The starting design was an 89-residue helical minibinder against the putative nuclear movement protein nudC from Entamoeba.

Target sequence: MGDRWKPSPYVQYGYTEERYKWTQTPDDVTLTITLPDANLNTKTDLKVTIKSFTFELKIKDEVYIGGELEHGINVDESTWTRDGKTIEVIFAKGMKTHGEGEGCWWGCVIKGAHVIDIKRMESTKYLDDSLLKKLAEKDKDDEKEKEKKKNGDDEDEDEEEDE

Starting binder: SKREAIRRYLAAIRELSRKVGDEEIREQVRYLVKEVRKYGARVSSLARLYRILEVAAGARSEELKRLLKENIAEAIARIIKYGRARAAQ

Folding the sequences together gives this model.
Amino acid sequence: MGDRWKPSPYVQYGYTEERYKWTQTPDDVTLTITLPDANLNTKTDLKVTIKSFTFELKIKDEVYIGGELEHGINVDESTWTRDGKTIEVIFAKGMKTHGEGEGCWWGCVIKGAHVIDIKRMESTKYLDDSLLKKLAEKDKDDEKEKEKKKNGDDEDEDEEEDE
Amino acid sequence: SKREAIRRYLAAIRELSRKVGDEEIREQVRYLVKEVRKYGARVSSLARLYRILEVAAGARSEELKRLLKENIAEAIARIIKYGRARAAQ
Repeated sequence: MGDRWKPSPYVQYGYTEERYKWTQTPDDVTLTITLPDANLNTKTDLKVTIKSFTFELKIKDEVYIGGELEHGINVDESTWTRDGKTIEVIFAKGMKTHGEGEGCWWGCVIKGAHVIDIKRMESTKYLDDSLLKKLAEKDKDDEKEKEKKKNGDDEDEDEEEDE
Repeated sequence: SKREAIRRYLAAIRELSRKVGDEEIREQVRYLVKEVRKYGARVSSLARLYRILEVAAGARSEELKRLLKENIAEAIARIIKYGRARAAQ
């Protein structure tokens, strides 16, 4: 019953780069970074910079990951945290300007990185406003069709069991 | 303000969760409200959850209800994850 909660095997929501992996939803991008050394001190050795179109992680003043973001983000709502050797970054997508229904998906995080195929991300698992409207309208239309079949207007019987 | 918007969305989300008529969704929303009051949330994420719940409360087909229930659970989990990450920083 429940494997619809997993991405389709034909749809990539993210990718594994050399120094980070990422995934996404309509609302955010999650970046997972493995540090080269667990003993790095967060306050003295790491500098995380998150700007509207820029992300950068410096380790001891050297850029470890960084560049221009594919799309703009809401900086005030973006965040990061560390757990051991792992840094997790959450970029808040700009819903009104960058996250319109058909255009909310990212092909990459840092420009120049591997670009995934986003054409199949119209998955029902992550419902955007456009898909929600279509589903609600279909639900109404299907109810009307059931009423027609119940009244005998269509000679072809619906294979549905319930009258 | 952001705090006011969060408060309004939480109240609306709680009300809608009762209208959906699913005990599991109600329990998930109750937990969400507790987490968001403690750790906060993005207004846009709450707005999206509200819209999904609104469609769920009006849904008639069991197929649509089941799909929306799955999406509600995932949306709630992500909101909680975000708030916890924020607090850990």

The binder sat on the target mainly through its third and fourth helices and nearby loops. Its Ile52, Val55 and Leu64 lay against a target helix bearing Leu132, Leu135 and Ala136, while basic side chains met the target's Asp27, Asp28, Glu88 and Asp129. The far end of helix 4 reached the target around Glu77 and Thr79.

All structures and outcomes here are computed predictions, untested by experiment. Each design was made from the best one so far, called the template, and compared with it.

## Design 1: R78M

R78M, in helix 4, was predicted to bind worse. The arginine had packed against the target's Thr25 and formed a salt bridge with Asp28. Methionine is long but uncharged, so the lost pairing was a likely cause, though the variant had no reliable pose to confirm it.

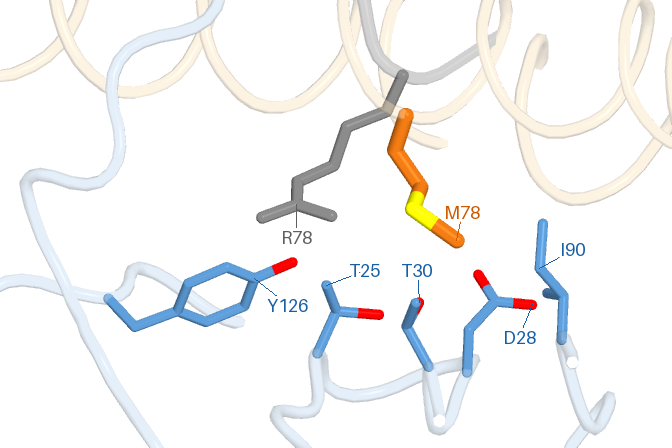
R78M near target Thr25 and Asp28, with the old side chain gray, the new one orange and target residues blue. In every panel, a dashed line is a polar contact in that particular model; the text goes by what most predictions agree on, which may be fewer bonds.

## Design 2: I52M, R60F and R86E

Together, I52M, R60F and R86E were strongly disfavored by the calculation. In the template, Ile52 on helix 3 touched target Leu132, loop residue Arg60 met target Asp139 and Glu143, and Arg86 on helix 4 hydrogen-bonded to the target backbone. The variant could not be placed with confidence, and this design alone could not apportion the blame.

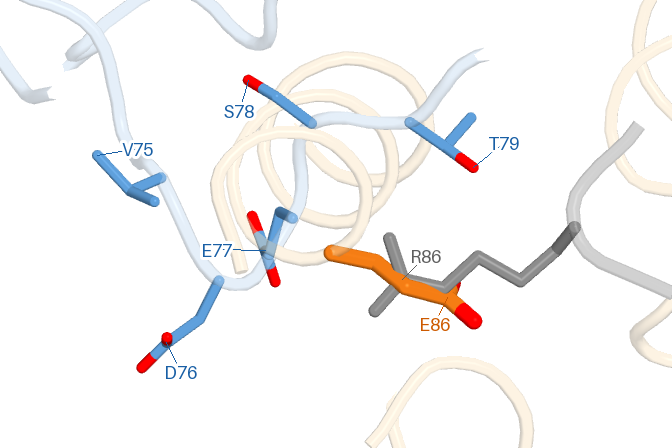
R86E laid onto the template's pose, near target Asp76 and Ser78.

## Design 3: E70R

E70R was predicted to be neutral, and the template was kept. Neither glutamate nor arginine made a lasting target contact from this helix 4 position, which probably explains why even a charge reversal mattered so little.

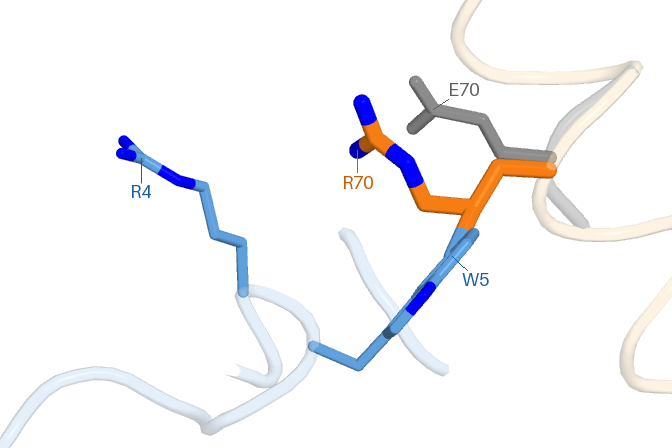
E70R with target Arg4 and Trp5.

## Design 4: R86E

With R86E alone, the modelled interaction became much weaker. Arg86 had hydrogen-bonded to the backbone of target Asp76 and Ser78, and no dependable pose emerged without it. Glutamate cannot donate hydrogen bonds to backbone carbonyls, and its charge may also have been repelled by this acidic stretch.

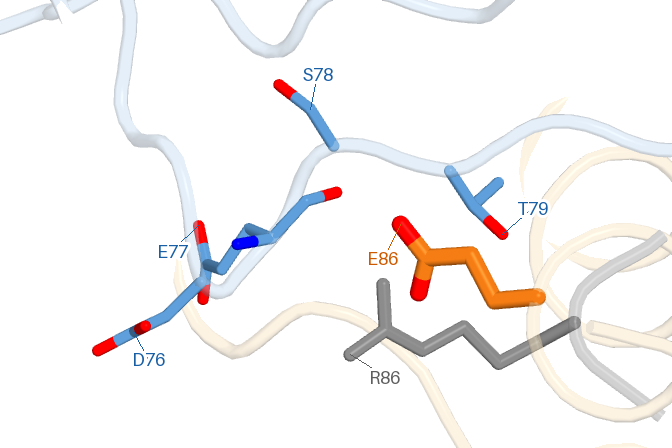
R86E overlaid on the template's pose, beside target Asp76, Glu77 and Ser78.

## Design 5: E24A

E24A, in helix 2, made no appreciable difference in silico and was not kept. The glutamate had no persistent target contact, and alanine only grazed target Arg4. Elsewhere, binder Arg42 gained a hydrogen bond to the backbone of target Lys93, without evident benefit.

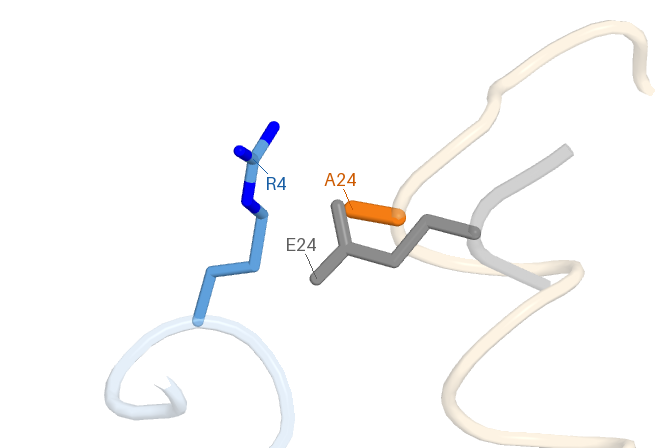
E24A with target Arg4.

## Design 6: R60Y

R60Y was predicted to be highly deleterious. From the loop between helices 3 and 4, Arg60 had rested against target Glu143 and made a backbone hydrogen bond to Asp139. Tyrosine could in principle keep that bond, which suggests that arginine's charge or flexibility mattered, although the variant's placement was too uncertain to tell.

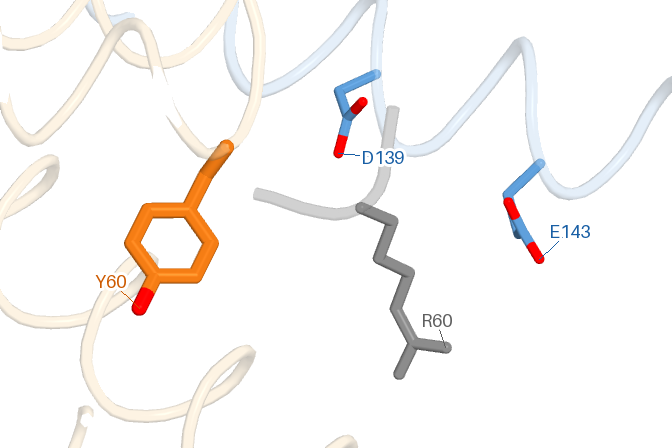
R60Y superimposed on the template's pose, near target Asp139 and Glu143.

## Design 7: V55I, R60L and R66K

The combination of V55I, R60L and R66K badly underperformed in silico and gave no trustworthy pose. Val55 on helix 3 had fitted against target Leu132 and Ala136, while Arg66 on helix 4 had no steady partner. Losing Arg60 again was a plausible cause, but the extra bulk at position 55 could also have contributed.

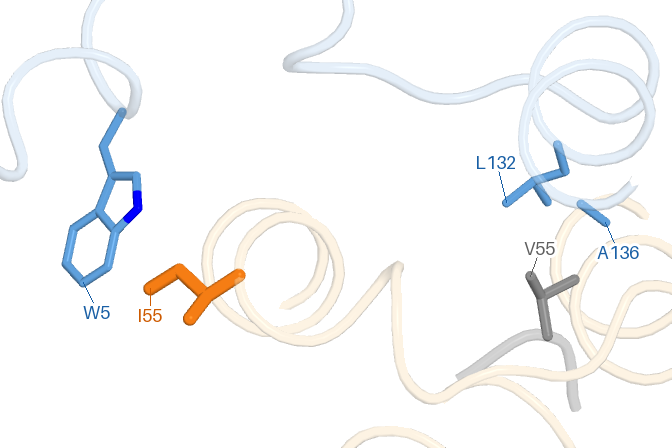
V55I laid onto the template's pose, beside target Leu132 and Ala136.

## Design 8: N71I

The calculation strongly disfavored N71I. Asn71, on helix 4, had packed against target Leu127, so a hydrophobic replacement might have seemed suitable. Yet the variant could not be docked reliably, and the contacts did not explain why.

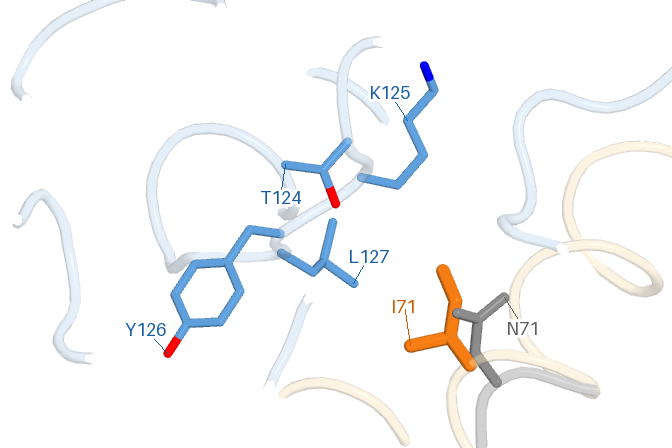
N71I near target Tyr126 and Leu127.

## Design 9: Y82R

Y82R was predicted to bind far worse. The helix 4 tyrosine had hydrogen-bonded to the backbone of target Glu77 while lying against Glu77, Thr79 and Ile90. Arginine left the binding mode unresolved, perhaps because a flexible, charged chain could not replace a flat ring on this partly nonpolar surface.

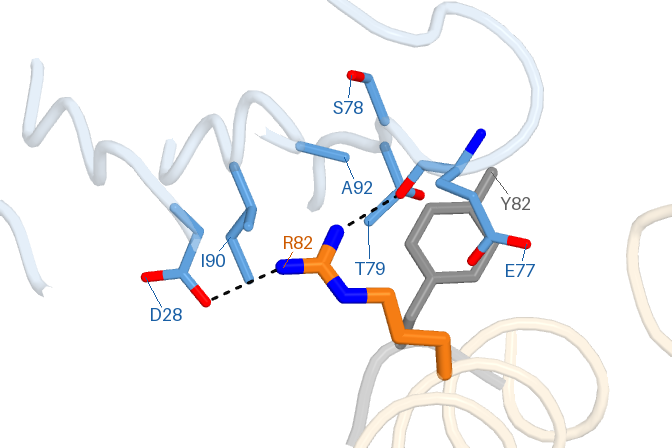
Y82R among target Glu77, Thr79 and Ile90.

## Design 10: R42H

R42H greatly weakened the modelled interaction. From the loop before helix 3, Arg42 had hydrogen-bonded to the backbone of target Asp27 and leaned on Glu77 and Ala92. Histidine yielded no convincing pose; its shorter, stiffer side chain may have been unable to span the site.

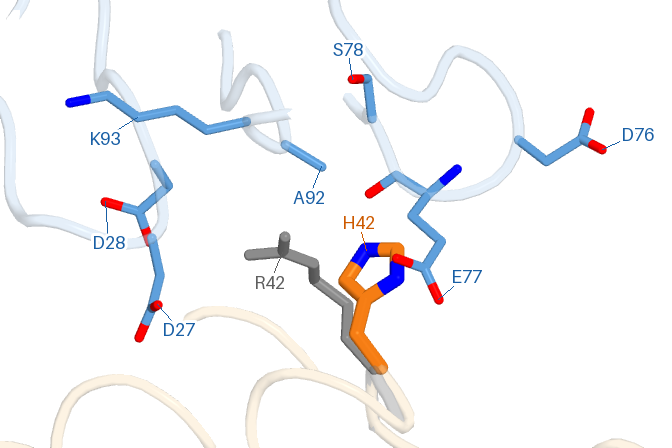
R42H overlaid on the template's pose, with target Asp27, Glu77 and Ala92.

## Design 11: S44R, L67Y and I76V

The design carrying S44R, L67Y and I76V outperformed the template in silico and replaced it. On helix 3, Ser44 had only brushed target Glu77, whereas arginine formed a salt bridge with target Asp27. On helix 4, Leu67 had touched target Thr124, while the larger tyrosine reached a hydrophobic patch of Trp5, Leu127 and Leu135. Position 76, also on helix 4, made no steady target contact with either side chain.

Elsewhere, binder Ile52, Lys81 and Ala85 gained packing, and binder Glu74 lost its packing against target Tyr126. The new charge pair and aromatic contacts were both plausible contributors, but no change was tested alone.

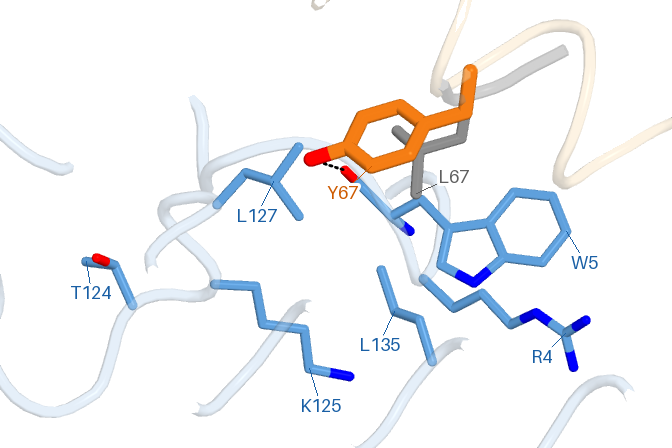
L67Y with target Trp5, Thr124, Leu127 and Leu135.

## Design 12: R42M

R42M was predicted to be beneficial and was carried forward. It gave up arginine's hydrogen bond to the backbone of target Asp27 and, in this template, a salt bridge with Glu77. Methionine instead packed against target Asp27, Asp28, Glu77 and Ala92. Binder Lys2 and the Val43 backbone now engaged Glu77, and binder Arg44 bonded to the backbone of target Pro26, though helix 4 lost some packing.

Given histidine's result in the earlier template, a long, flexible side chain seemed to matter more here than charge.

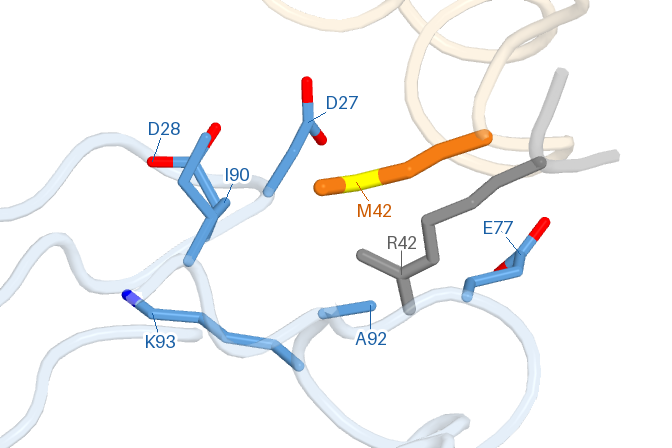
R42M among target Asp27, Asp28, Glu77 and Ala92.

## Design 13: A85M

The modelled interaction grew stronger with A85M, which joined the template. Near the end of helix 4, alanine had scarcely reached target Thr81 and Ile90. Methionine spread across the target's strands, touching Thr79, Trp80, Thr81, Glu88, Val89 and Ile90, and probably helped by covering surface that alanine had left open.

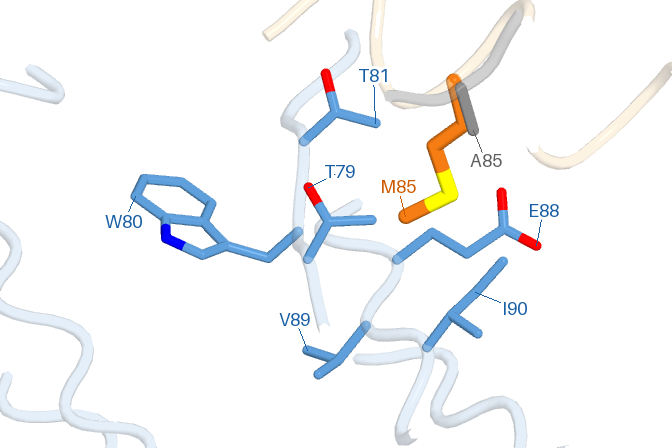
A85M with target Thr79, Trp80, Thr81 and Ile90.

## Design 14: S45R

S45R was predicted to bind much worse. The helix 3 serine had hydrogen-bonded to target Asp27, and arginine formed a salt bridge with Asp28 instead. Binder Arg44 gained a hydrogen bond, but binder Lys2 and Glu63 lost their salt bridges to target Glu77 and Arg4, and binder Arg78 stopped packing against target Thr25. The bulky residue may have shifted a closely fitted interface.

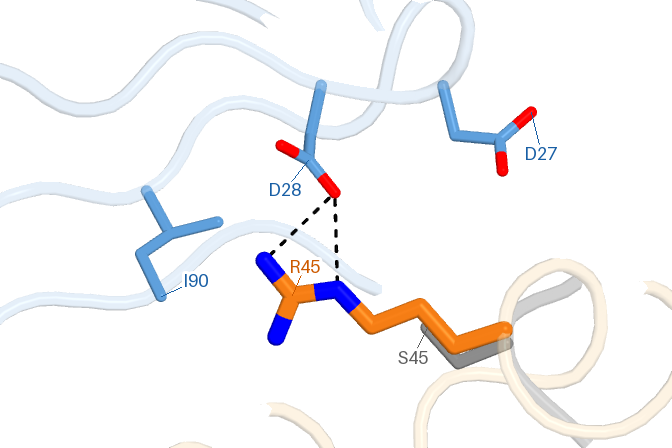
S45R beside target Asp27 and Asp28.

## Design 15: R51D

R51D, on helix 3, was disfavored by the calculation. Arginine had packed against target Asp129 and formed a salt bridge with it. Aspartate put a negative charge beside that same carboxylate, probably turning attraction into repulsion. Some distant contacts also disappeared, including that of binder Leu64 with target Trp5.

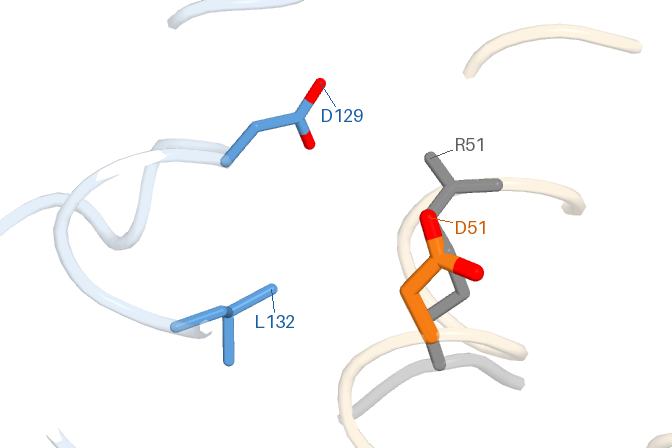
R51D near target Asp129 and Leu132.

## Design 16: R44D

R44D underperformed the template in silico. Arg44 had paired with target Asp27, packed against Lys93, and hydrogen-bonded to His98 and the backbones of Pro26 and Gly94. The short aspartate hardly reached Asp27, and binder Met42 and Val43 lost contacts with target Glu77. Both reach and positive charge appeared useful here.

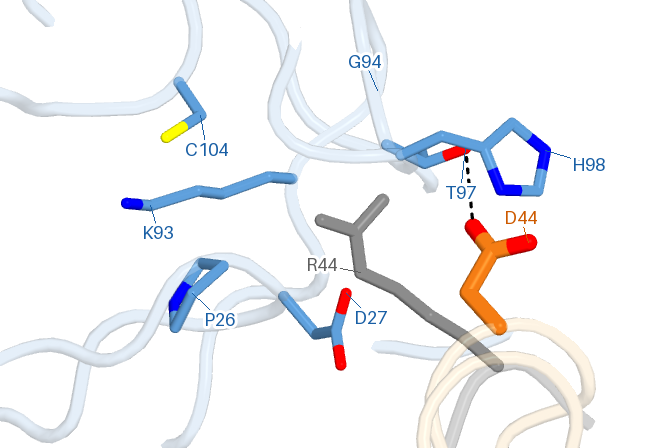
R44D with target Pro26, Asp27, Gly94 and His98.

## Design 17: K81R

Predicted binding was essentially unchanged by K81R, so the template kept its lysine. Either residue formed a salt bridge from helix 4 to target Glu88, suggesting that the charge counted for more than its shape. Binder Met85 lost contact with target Val89 at no clear cost.

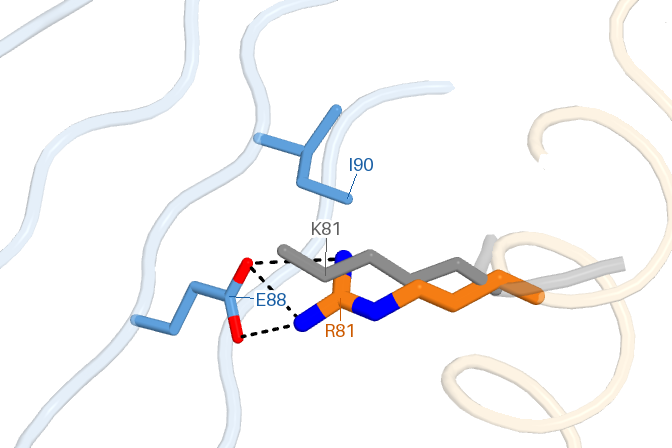
K81R beside target Glu88 and Ile90.

## Design 18: R48I, E74V and M85L

R48I, E74V and M85L were jointly predicted to be severely deleterious. Arg48 on helix 3 had linked two target loops through a salt bridge to Asp27 and a hydrogen bond to the Leu127 backbone. On helix 4, Glu74 had touched target Tyr126, and Met85 had covered the strands. Isoleucine cannot make arginine's polar contacts, but with simultaneous changes and no reliable pose, the cause remained open.

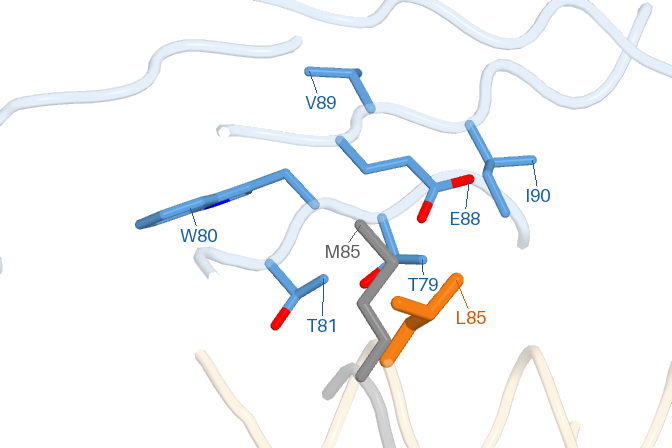
M85L near target Thr79, Thr81 and Ile90.

## The final design

The best overall was design 13, carrying R42M, S44R, L67Y, I76V and A85M. It was predicted to bind far better than the start, and its interface was modelled with confidence.

Final binder: SKREAIRRYLAAIRELSRKVGDEEIREQVRYLVKEVRKYGAMVRSLARLYRILEVAAGARSEELKRYLKENIAEAVARIIKYGRMRAAQ

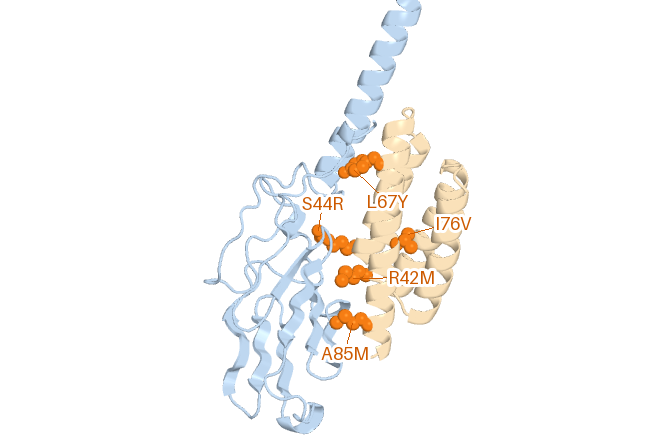
The final complex, with the target pale blue, the binder pale orange and side chains that differ from the start as orange spheres.

## What this target wants

The predictions favor a binder that meets the target's acidic residues with long, basic side chains: arginines at 44 and 48 for Asp27, at 78 for Asp28, at 51 for Asp129 and at 60 near Asp139 and Glu143, with lysine or arginine at 81 for Glu88. Arginine is also preferred to glutamate at binder position 86.

Around those charges, they favor close packing. On the binder, that means methionine at 42 against target Glu77 and Ala92, and Tyr82 and Met85 over the strands around target Ile90. Binder Ile52, Val55, Leu64 and Tyr67 cover the target's hydrophobic Trp5, Leu127, Leu132 and Leu135, although Tyr67 was favored only as part of a combination.

The calculations argue against acidic residues at binder positions 44, 51 and 86, tyrosine at 60, methionine at 78 and histidine at 42. They also discourage adding positive charge or hydrophobicity indiscriminately: small, polar Ser45 and aromatic Tyr82 were both strongly preferred to arginine, as was Asn71 to isoleucine.